# A Nanobody on a Mixed Helix-and-Strand Face of Excinuclease ABC Subunit C

## The chemical problem

The site asked a binder to satisfy two kinds of surface at once. On one side lay a helix with a largely nonpolar face, made of the target's Leu24, Leu28, Ala29 and Ala33, interrupted by the charged Lys25 and the polar Asn32. On the other lay a strand running from Trp45 to Tyr50, and close by were a loop acid, Asp10, and two basic residues, Arg8 and Arg43. A binder therefore needed greasy side chains for the helix and a well-placed charge for the acid.

The target was bacterial excinuclease ABC subunit C, a protein of nucleotide excision repair; the chain used may be only one domain of it. Every structure and every binding outcome described here came from a structure prediction model, and none was measured in a laboratory.

Target sequence: MYYVYLIRSDAHAAQRYVGFTTDLKKRLAAHNAGKSLHTAKYRPWSLVSYHAFADKRRAQEFEHYLKSGSGKAFANKRFW

The binder was a nanobody. Its residues are numbered sequentially along the chain, not by an antibody scheme.

Starting binder sequence: QVQLQESGGGLEQAGDSLRLSCAASGLTSGRDNAGWFRQAPGKEREFVAYIIWFENSIYYTNSVKGRFTISRDNAKNTVYLQMNSLKPEDTAVYYCARRVFYPGGGLGAGPIYWGQGTQVTVSS

A model of the two together, with the target as the first chain:
């Protein structure tokens, strides 16, 4: 399974991150351990939502969409 | 109604120890992330120590490693912060927080609850 996940900083609610992984627990652990430059400053992070795909390309397309202007608007209304 | 009550704050001298407690009511213990955050005047709130429920892992901000220890007692629904070798730089309002996870929600986080804060002041 391929996951697109949405995380939010617990202390800094405006800080949000959209990511892609095949191992959700391991990836969340890496964020909270400070092993990712993009997210280390605003630790700890909580998972807001995740979306599982059987098809890798579909997951990557969804990740790309959520990072676009229209996808951000959609995510603000439906996920964040 | 979920409520978090911090206790144990106060005025200490550098090198002293202090133990903070955070008791929760209206919330089921065990399926939640729990931790301590602090905010000094003019600064952003920063995490101090945090327990990640699904990893069964504990993280500390670098400035407190080796001096502070977080723990929890699920039977008492209480989270603790043991603060040893206090420094003036530890002066802040300390907040406890609990991020809950809904039953059947998997790893998806529910709401976060905050206490009202307890002042810790460490003098020279």
């Amino acid at each position: 399974m391929y996951y697109v996940y949405l995380i939010r900083s617990d202390a800094h609610a405006a800080q949000r991150y959209v990511g892609f992984t095949t191992d959700l627990k391991k990836r969340l652990a890496a964020h909270n351990a400070g092993k990712s430059l993009h997210t280390a400053k605003y630790r700890p992070w909580s998972l807001v939502s995740y979306h599982a795909f059987a098809d890798k390309r579909r997951a990557q397309e969804f990740e790309h969409y959520l990072k676009s202007g229209s996808g951000k608007a959609f995510a603000n209304k439906r996920f964040w | 109604q979920v409520q978090l009550q911090e206790s144990g704050g106060g005025l200490e001298q550098a090198g002293d120890s202090l133990r903070l407690s955070c008791a929760a009511s209206g919330l089921t213990s065990g399926r939640d992330n729990a931790g301590w955050f602090r905010q000094a005047p003019g600064k952003e709130r920063e995490f101090v120590a945090y327990i990640i429920w699904f990893e069964n892992s504990i993280y500390y901000t670098n400035s407190v490693k080796g001096r502070f220890t977080i723990s929890r007692d699920n039977a008492k629904n209480t989270v603790y912060l043991q603060m040893n070798s206090l420094k003036p730089e530890d002066t802040a309002v300390y907040y406890c927080a609990r991020r809950v996870f809904y039953p059947g929600g998997g790893l998806g986080a529910g709401p976060i609850y905050w206490g009202q804060g307890t002042q810790v002041t460490v003098s020279s």

In the starting model, CDR2 of the binder lay along the helix. Its Phe54 packed against the target's Lys25 and Leu28, its Glu55 hydrogen-bonded to the backbone of Ala29, and its Tyr59 covered Asn32 and Ala33. In CDR3, the binder's Arg99 formed a salt bridge with the target's Asp10, while Leu107 sat against Leu24 and Lys25. Framework residues Phe37 and Phe47 rested on the target's Pro44 and its neighbors. This was the first template.

## CDR2 and the tip of CDR3

The first step was Y50F/G108Y, and on this binder the pair was predicted to bind the target more loosely. The template was kept. Tyr50, in CDR2, had packed on the target's Pro44, and Gly108, in CDR3, had only grazed Leu47 and Val48. Neither new side chain could be placed reliably in the model. A bulky tyrosine in place of glycine may have crowded the strand, but the two mutations were not separated.

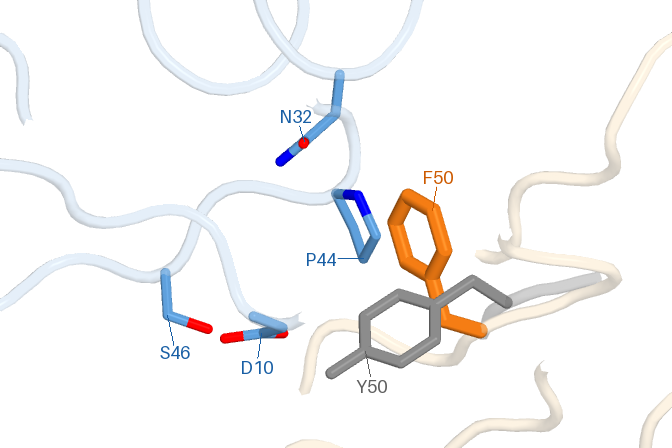
Y50F in the binder, with the old side chain in gray, the new one in orange, and the target's Asp10, Asn32, Pro44 and Ser46 in blue. Throughout, dashed lines are the polar contacts of just the one model drawn; some don't hold up in repeat predictions, and the text doesn't count them.

As a variant of the template, F54L/Y59H was predicted to be about as effective a binder of the target, and it was not carried forward. Both positions belong to CDR2. Leu54 held no lasting contact where Phe54 had met the target's Lys25 and Leu28, and His59 kept Ala33 but gave up Asn32. The contacts shrank without a matching change in predicted binding, and they do not explain why.

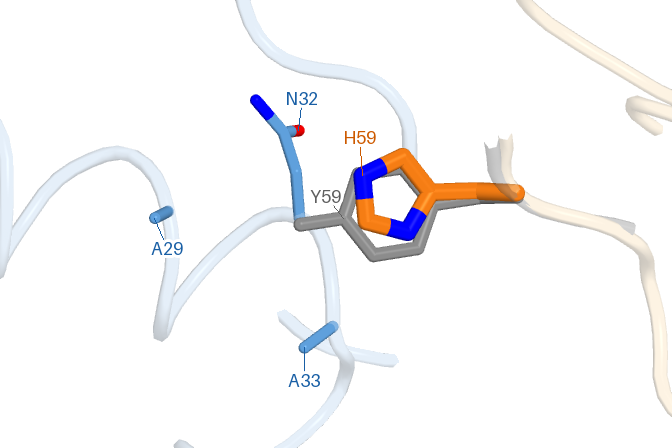
Y59H in the binder, near the target's Ala29, Asn32 and Ala33.

What the Y59D/L107R variant did to predicted binding, relative to the template, was reduce it, and by a large margin. The template stood. Tyr59 had covered the target's Asn32 and Ala33, and Leu107, in CDR3, had packed on Leu24 and Lys25. The model gave no dependable placement for either replacement. Arginine would have brought a positive charge toward the target's Lys25, a likely source of repulsion, though the aspartate may have contributed as well.

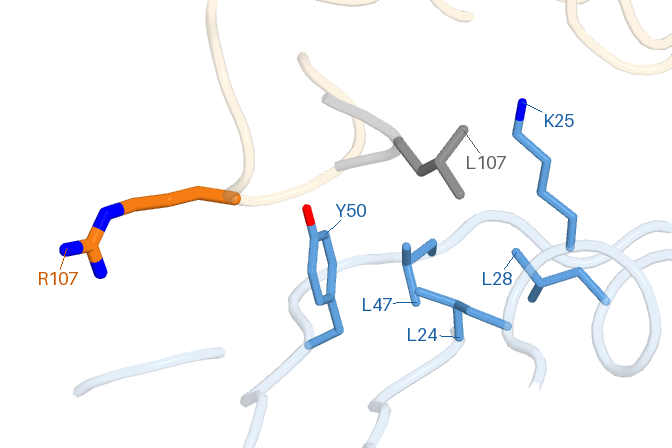
L107R in the binder, laid onto the earlier design's pose, near the target's Leu24, Lys25, Leu28, Leu47 and Tyr50.

## CDR2 along the helix

Once E55R/Y59F was adopted, the binder was predicted to bind the target far more loosely, so the template did not change. Glu55 had used its side chain to hydrogen-bond to the backbone of the target's Ala29, and Tyr59 had packed on Asn32 and Ala33. The new contacts could not be read with confidence. Y59F removed only a hydroxyl, whereas E55R reversed a charge on a helix face that already carries Lys25. The latter seems the likelier problem, but that is an inference.

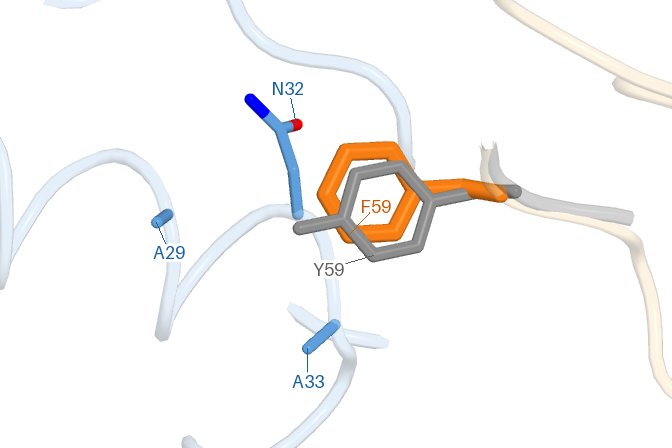
Y59F in the binder, near the target's Ala29, Asn32 and Ala33.

Binding to the target under I52L/E55G was predicted to be severely impaired, and the template was retained. Ile52, also in CDR2, had come only marginally close to the target's Asn32, while Glu55 had both packed on Ala29 and bonded to its backbone. The variant's own contacts were too uncertain to interpret. Glycine has no side chain with which to cover the helix, which may account for part of the loss.

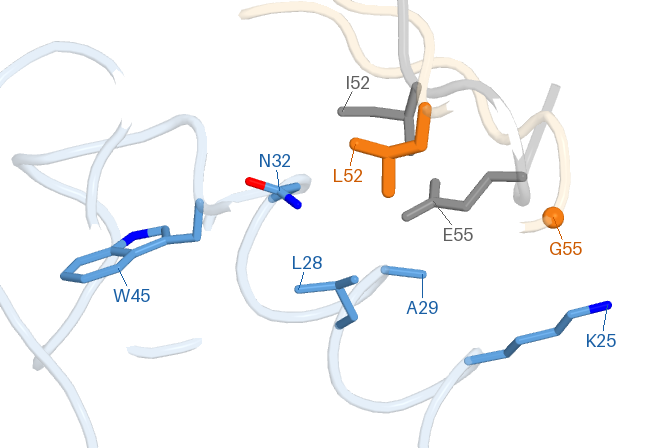
E55G and I52L in the binder, near the target's Lys25, Leu28, Ala29, Asn32 and Trp45.

With S57N/Y59I made, the binder was expected to bind the target better, and the pair became the new template. Residue 57, in CDR2, had no lasting contact before or after. Ile59 still packed on the target's Asn32 but no longer on Ala33, while the unchanged Ile52 now packed on Asn32 too. A compact, nonpolar residue at 59 may have let CDR2 settle more closely there. The credit remains shared between the two mutations.

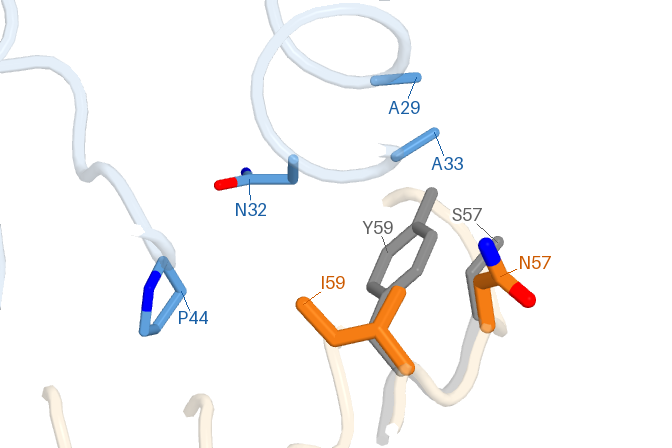
Y59I and S57N in the binder, near the target's Ala29, Asn32, Ala33 and Pro44.

## The helix face and the Asp10 loop

On this binder, E55A/I112L was predicted to bind the target more tightly, and it was carried forward as the template. Ala55 gave up the glutamate's hydrogen bond but packed on the target's Lys25, Leu28 and Ala29. Leu112, in CDR3, stayed against Asp10, as Ile112 had. The whole pose shifted: the binder's Asn33, in CDR1, gained a hydrogen bond to the target's Ser46, Tyr50 moved against Asp10, and Ile52 reached Leu28. In exchange, framework contacts to His12 and a hydrogen bond from Arg99 to Ser46 disappeared. A small nonpolar residue probably suited the helix, but the mutations were not tested apart.

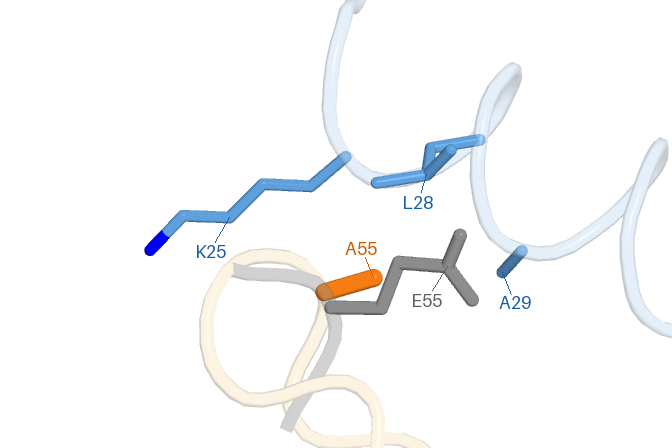
E55A, with the old binder laid onto the new pose, near the target's Lys25, Leu28 and Ala29.

As a variant of the template, F54L/R99P was predicted to be a far weaker binder of the target, and it was dropped. In the shifted pose, Phe54 reached the target's Leu24, Lys25, Leu28, Leu47 and Tyr50. Arg99 paired with Asp10, despite lying near the like-charged Arg8. The variant's contacts could not be resolved. Proline cannot supply the positive charge that Asp10 had been paired with, which plausibly mattered, although F54L may have added to the loss.

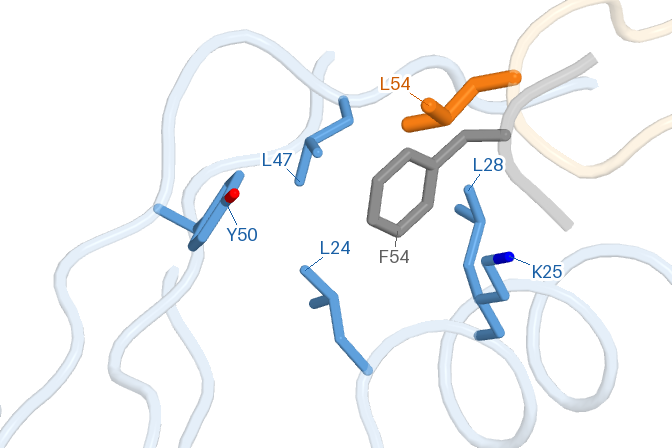
F54L in the binder, near the target's Leu24, Lys25, Leu28, Leu47 and Tyr50.

What the F54E/I59L variant did to predicted binding, relative to the template, was reduce it greatly, and the template remained in place. Glu54 did form a salt bridge with the target's Lys25, but the broad packing of Phe54 was gone. Leu59 kept Asn32 and lost Pro44. The pose also shifted, restoring the framework contacts to His12 while losing the Asn33 bond to Ser46 and the packing of Tyr50 on Asp10. One new charge pair probably did not repay the lost nonpolar contact.

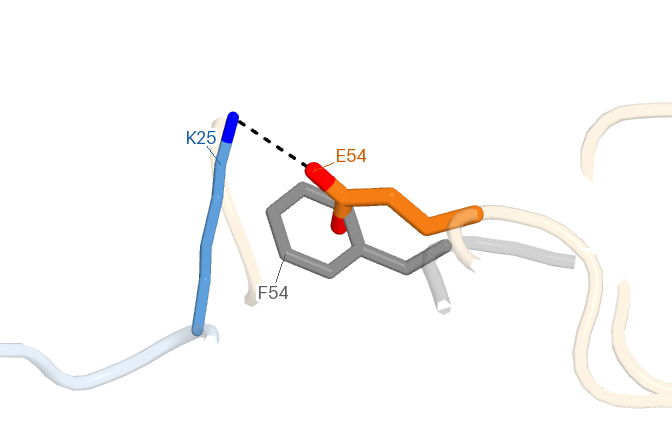
F54E, with the old binder laid onto the new pose, near the target's Lys25.

Once Y50I/L112Y was adopted, the binder was predicted to bind the target far more loosely; the template was unchanged. Tyr50 had hydrogen-bonded to the target's Asp10 and packed on it and on Pro44, while Leu112 had packed on Asp10 from CDR3. Neither replacement had a trustworthy position. The side chain of isoleucine cannot form a hydrogen bond, a probable cost, but the bulkier Tyr112 could also have contributed.

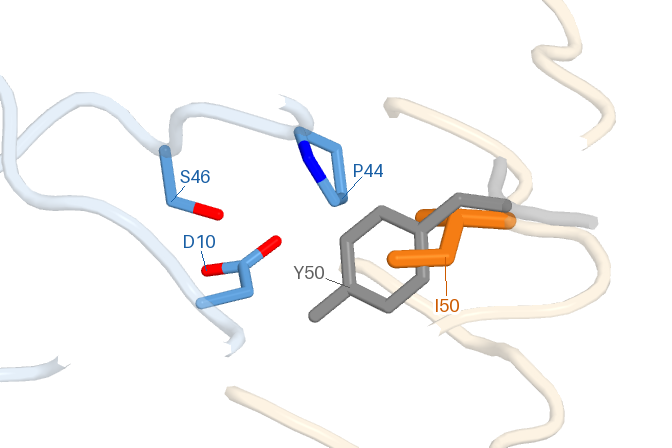
Y50I in the binder, near the target's Asp10, Pro44 and Ser46.

## CDR1, CDR2 and the strand

Binding to the target under N33H/I59Y was predicted to be severely impaired, and the pair was set aside. Asn33 had hydrogen-bonded to the target's Ser46, and Ile59 had packed on Asn32 and Pro44. I59Y brought back the starting residue in a pose that had since changed. With the new contacts unresolved, and histidine also able to hydrogen-bond, the model does not show which mutation did the harm.

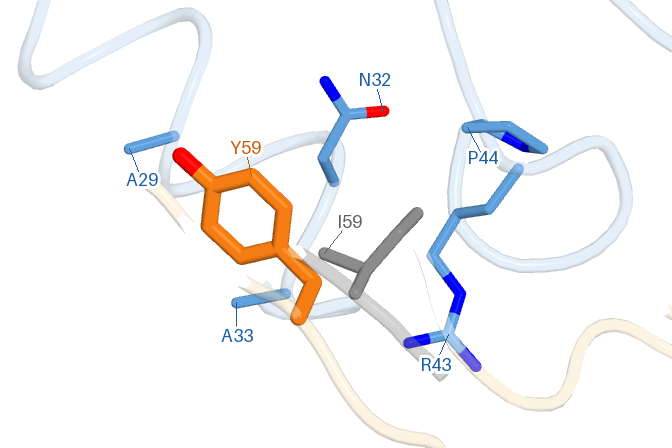
I59Y in the binder, near the target's Ala29, Asn32, Ala33, Arg43 and Pro44.

With I52L/A109L made, the binder was expected to bind the target better, and this became the template. Leu52 kept its packing on the target's Asn32 but left Leu28. In CDR3, Ala109 had packed on Val48 and shared a backbone hydrogen bond with it; Leu109 packed on both Val48 and Arg8, without that bond. Ala55 lost Leu28 and Ala29. The larger nonpolar side chain at 109 may have compensated by covering more of the strand, though I52L came with it.

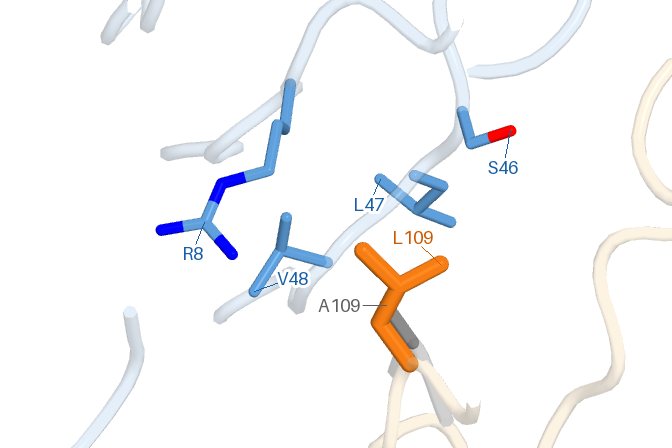
A109L in the binder, near the target's Arg8, Ser46, Leu47 and Val48.

On this binder, P103S/L107G was predicted to bind the target about as well as the template, which was kept. Both residues sit in CDR3. Position 103 had no lasting contact with either residue, and Gly107 lost the packing of Leu107 on the target's Ser49. Elsewhere, Ala55 regained Ala29 and Leu109 reached Ser46, which may have offset that loss.

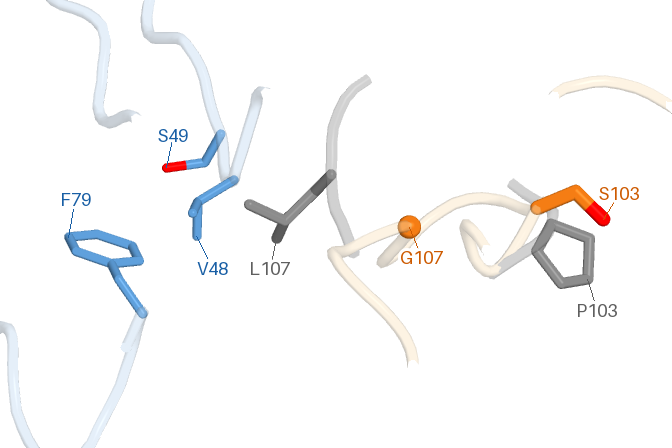
L107G and P103S in the binder, near the target's Val48, Ser49 and Phe79.

As a variant of the template, G106K/L112T was predicted to be a much weaker binder of the target, and it was not adopted. Gly106 had skimmed the target's Ser49 and Tyr50, and Lys106 found no stable partner. Thr112 exchanged packing on Asp10 for a hydrogen bond to its backbone. Phe54 lost Tyr50, Ala55 lost Lys25, and Leu109 lost Arg8. The smaller, more polar threonine probably covered Asp10 less well, but the lysine cannot be excluded as a cause.

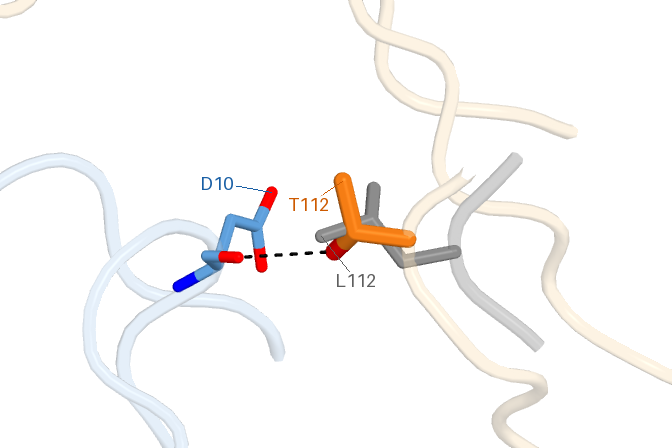
L112T in the binder, near the target's Asp10.

What the N33Q/I59N variant did to predicted binding, relative to the template, was reduce it sharply, so the template held. The positions were again those that met the target's Ser46 and the Asn32–Pro44 area. No reliable contacts emerged for either new residue. I59N put a polar amide where a hydrocarbon side chain had packed, a plausible reason, while the longer glutamine at 33 may also have disturbed the bond to Ser46.

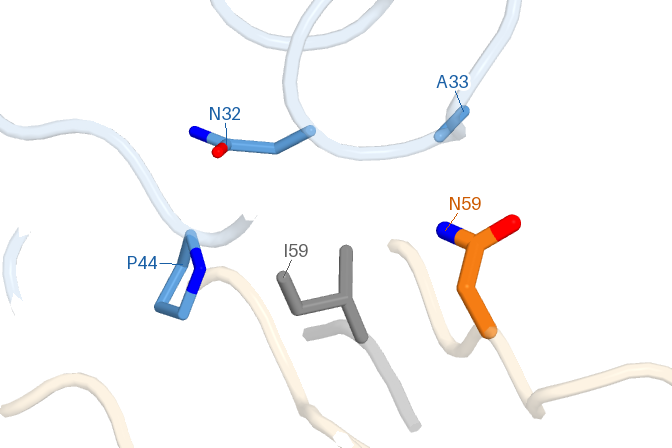
I59N in the binder, near the target's Asn32, Ala33 and Pro44.

Once Y50W/F54M was adopted, the binder was predicted to bind the target far more loosely, and the template stayed. Trp50 preserved the hydrogen bond to the target's Asp10 and the packing on Asp10 and Pro44. Met54, however, kept no lasting contact with the five target residues Phe54 had touched. Ala55 also lost Lys25, and Ile59 lost Pro44. The missing aromatic ring at 54 is the likelier explanation, though not an isolated one.

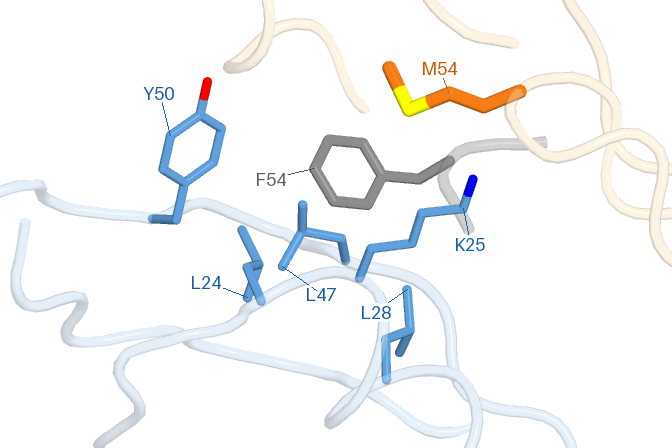
F54M in the binder, near the target's Leu24, Lys25, Leu28, Leu47 and Tyr50.

The best design overall was therefore the template carrying I52L, E55A, S57N, Y59I, A109L and I112L. It was predicted to bind far more tightly than the starting binder, with moderate confidence in its modelled interface.

Final binder sequence: QVQLQESGGGLEQAGDSLRLSCAASGLTSGRDNAGWFRQAPGKEREFVAYILWFANNIIYTNSVKGRFTISRDNAKNTVYLQMNSLKPEDTAVYYCARRVFYPGGGLGLGPLYWGQGTQVTVSS

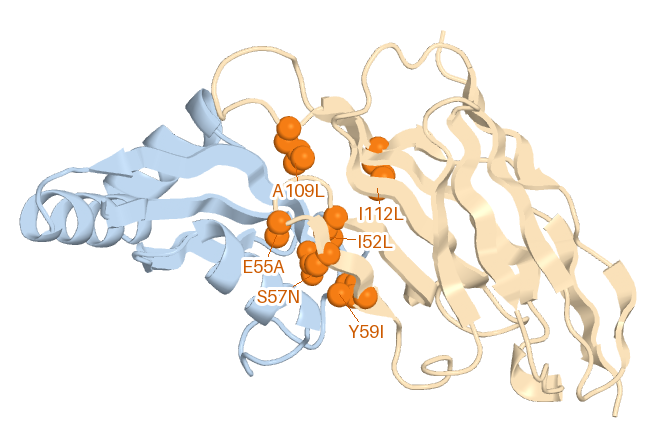
The whole final complex, with the target in pale blue, the binder in pale orange, and the side chains that differ from the start as orange spheres.

## What this target wants from a binder

The predictions favored a nonpolar CDR2 against the helix. Position 54 carried the broadest contact in the final model, and phenylalanine suited it. Leucine there was tolerated in the original pose, but every later replacement came in a much weaker pair. At 55, small alanine was favored, while arginine and glycine appeared in poor variants. At 59, isoleucine did best; aspartate, asparagine, leucine and phenylalanine all came in losing pairs, as did a return to tyrosine.

Around the target's Asp10, the predictions favored a positive charge at 99, a tyrosine at 50 and a leucine at 112. Tryptophan at 50 kept the contacts of tyrosine, so the loss seen with it may belong to its partner. Asparagine at 33 was worth keeping for its bond to Ser46, and leucine at 109 appeared to suit the strand near Val48.

Leucine at 52 appeared in both a losing and a winning pair, so its value depended on its company. Positions 103 and 107 looked permissive in the later pose, although arginine at 107 came in a poor pair earlier. What the predictions advise against is trading the nonpolar cover of the helix for charge, or giving up the positive partner of Asp10. Because mutations were made in pairs, these lessons are leads for single-mutation tests rather than settled rules.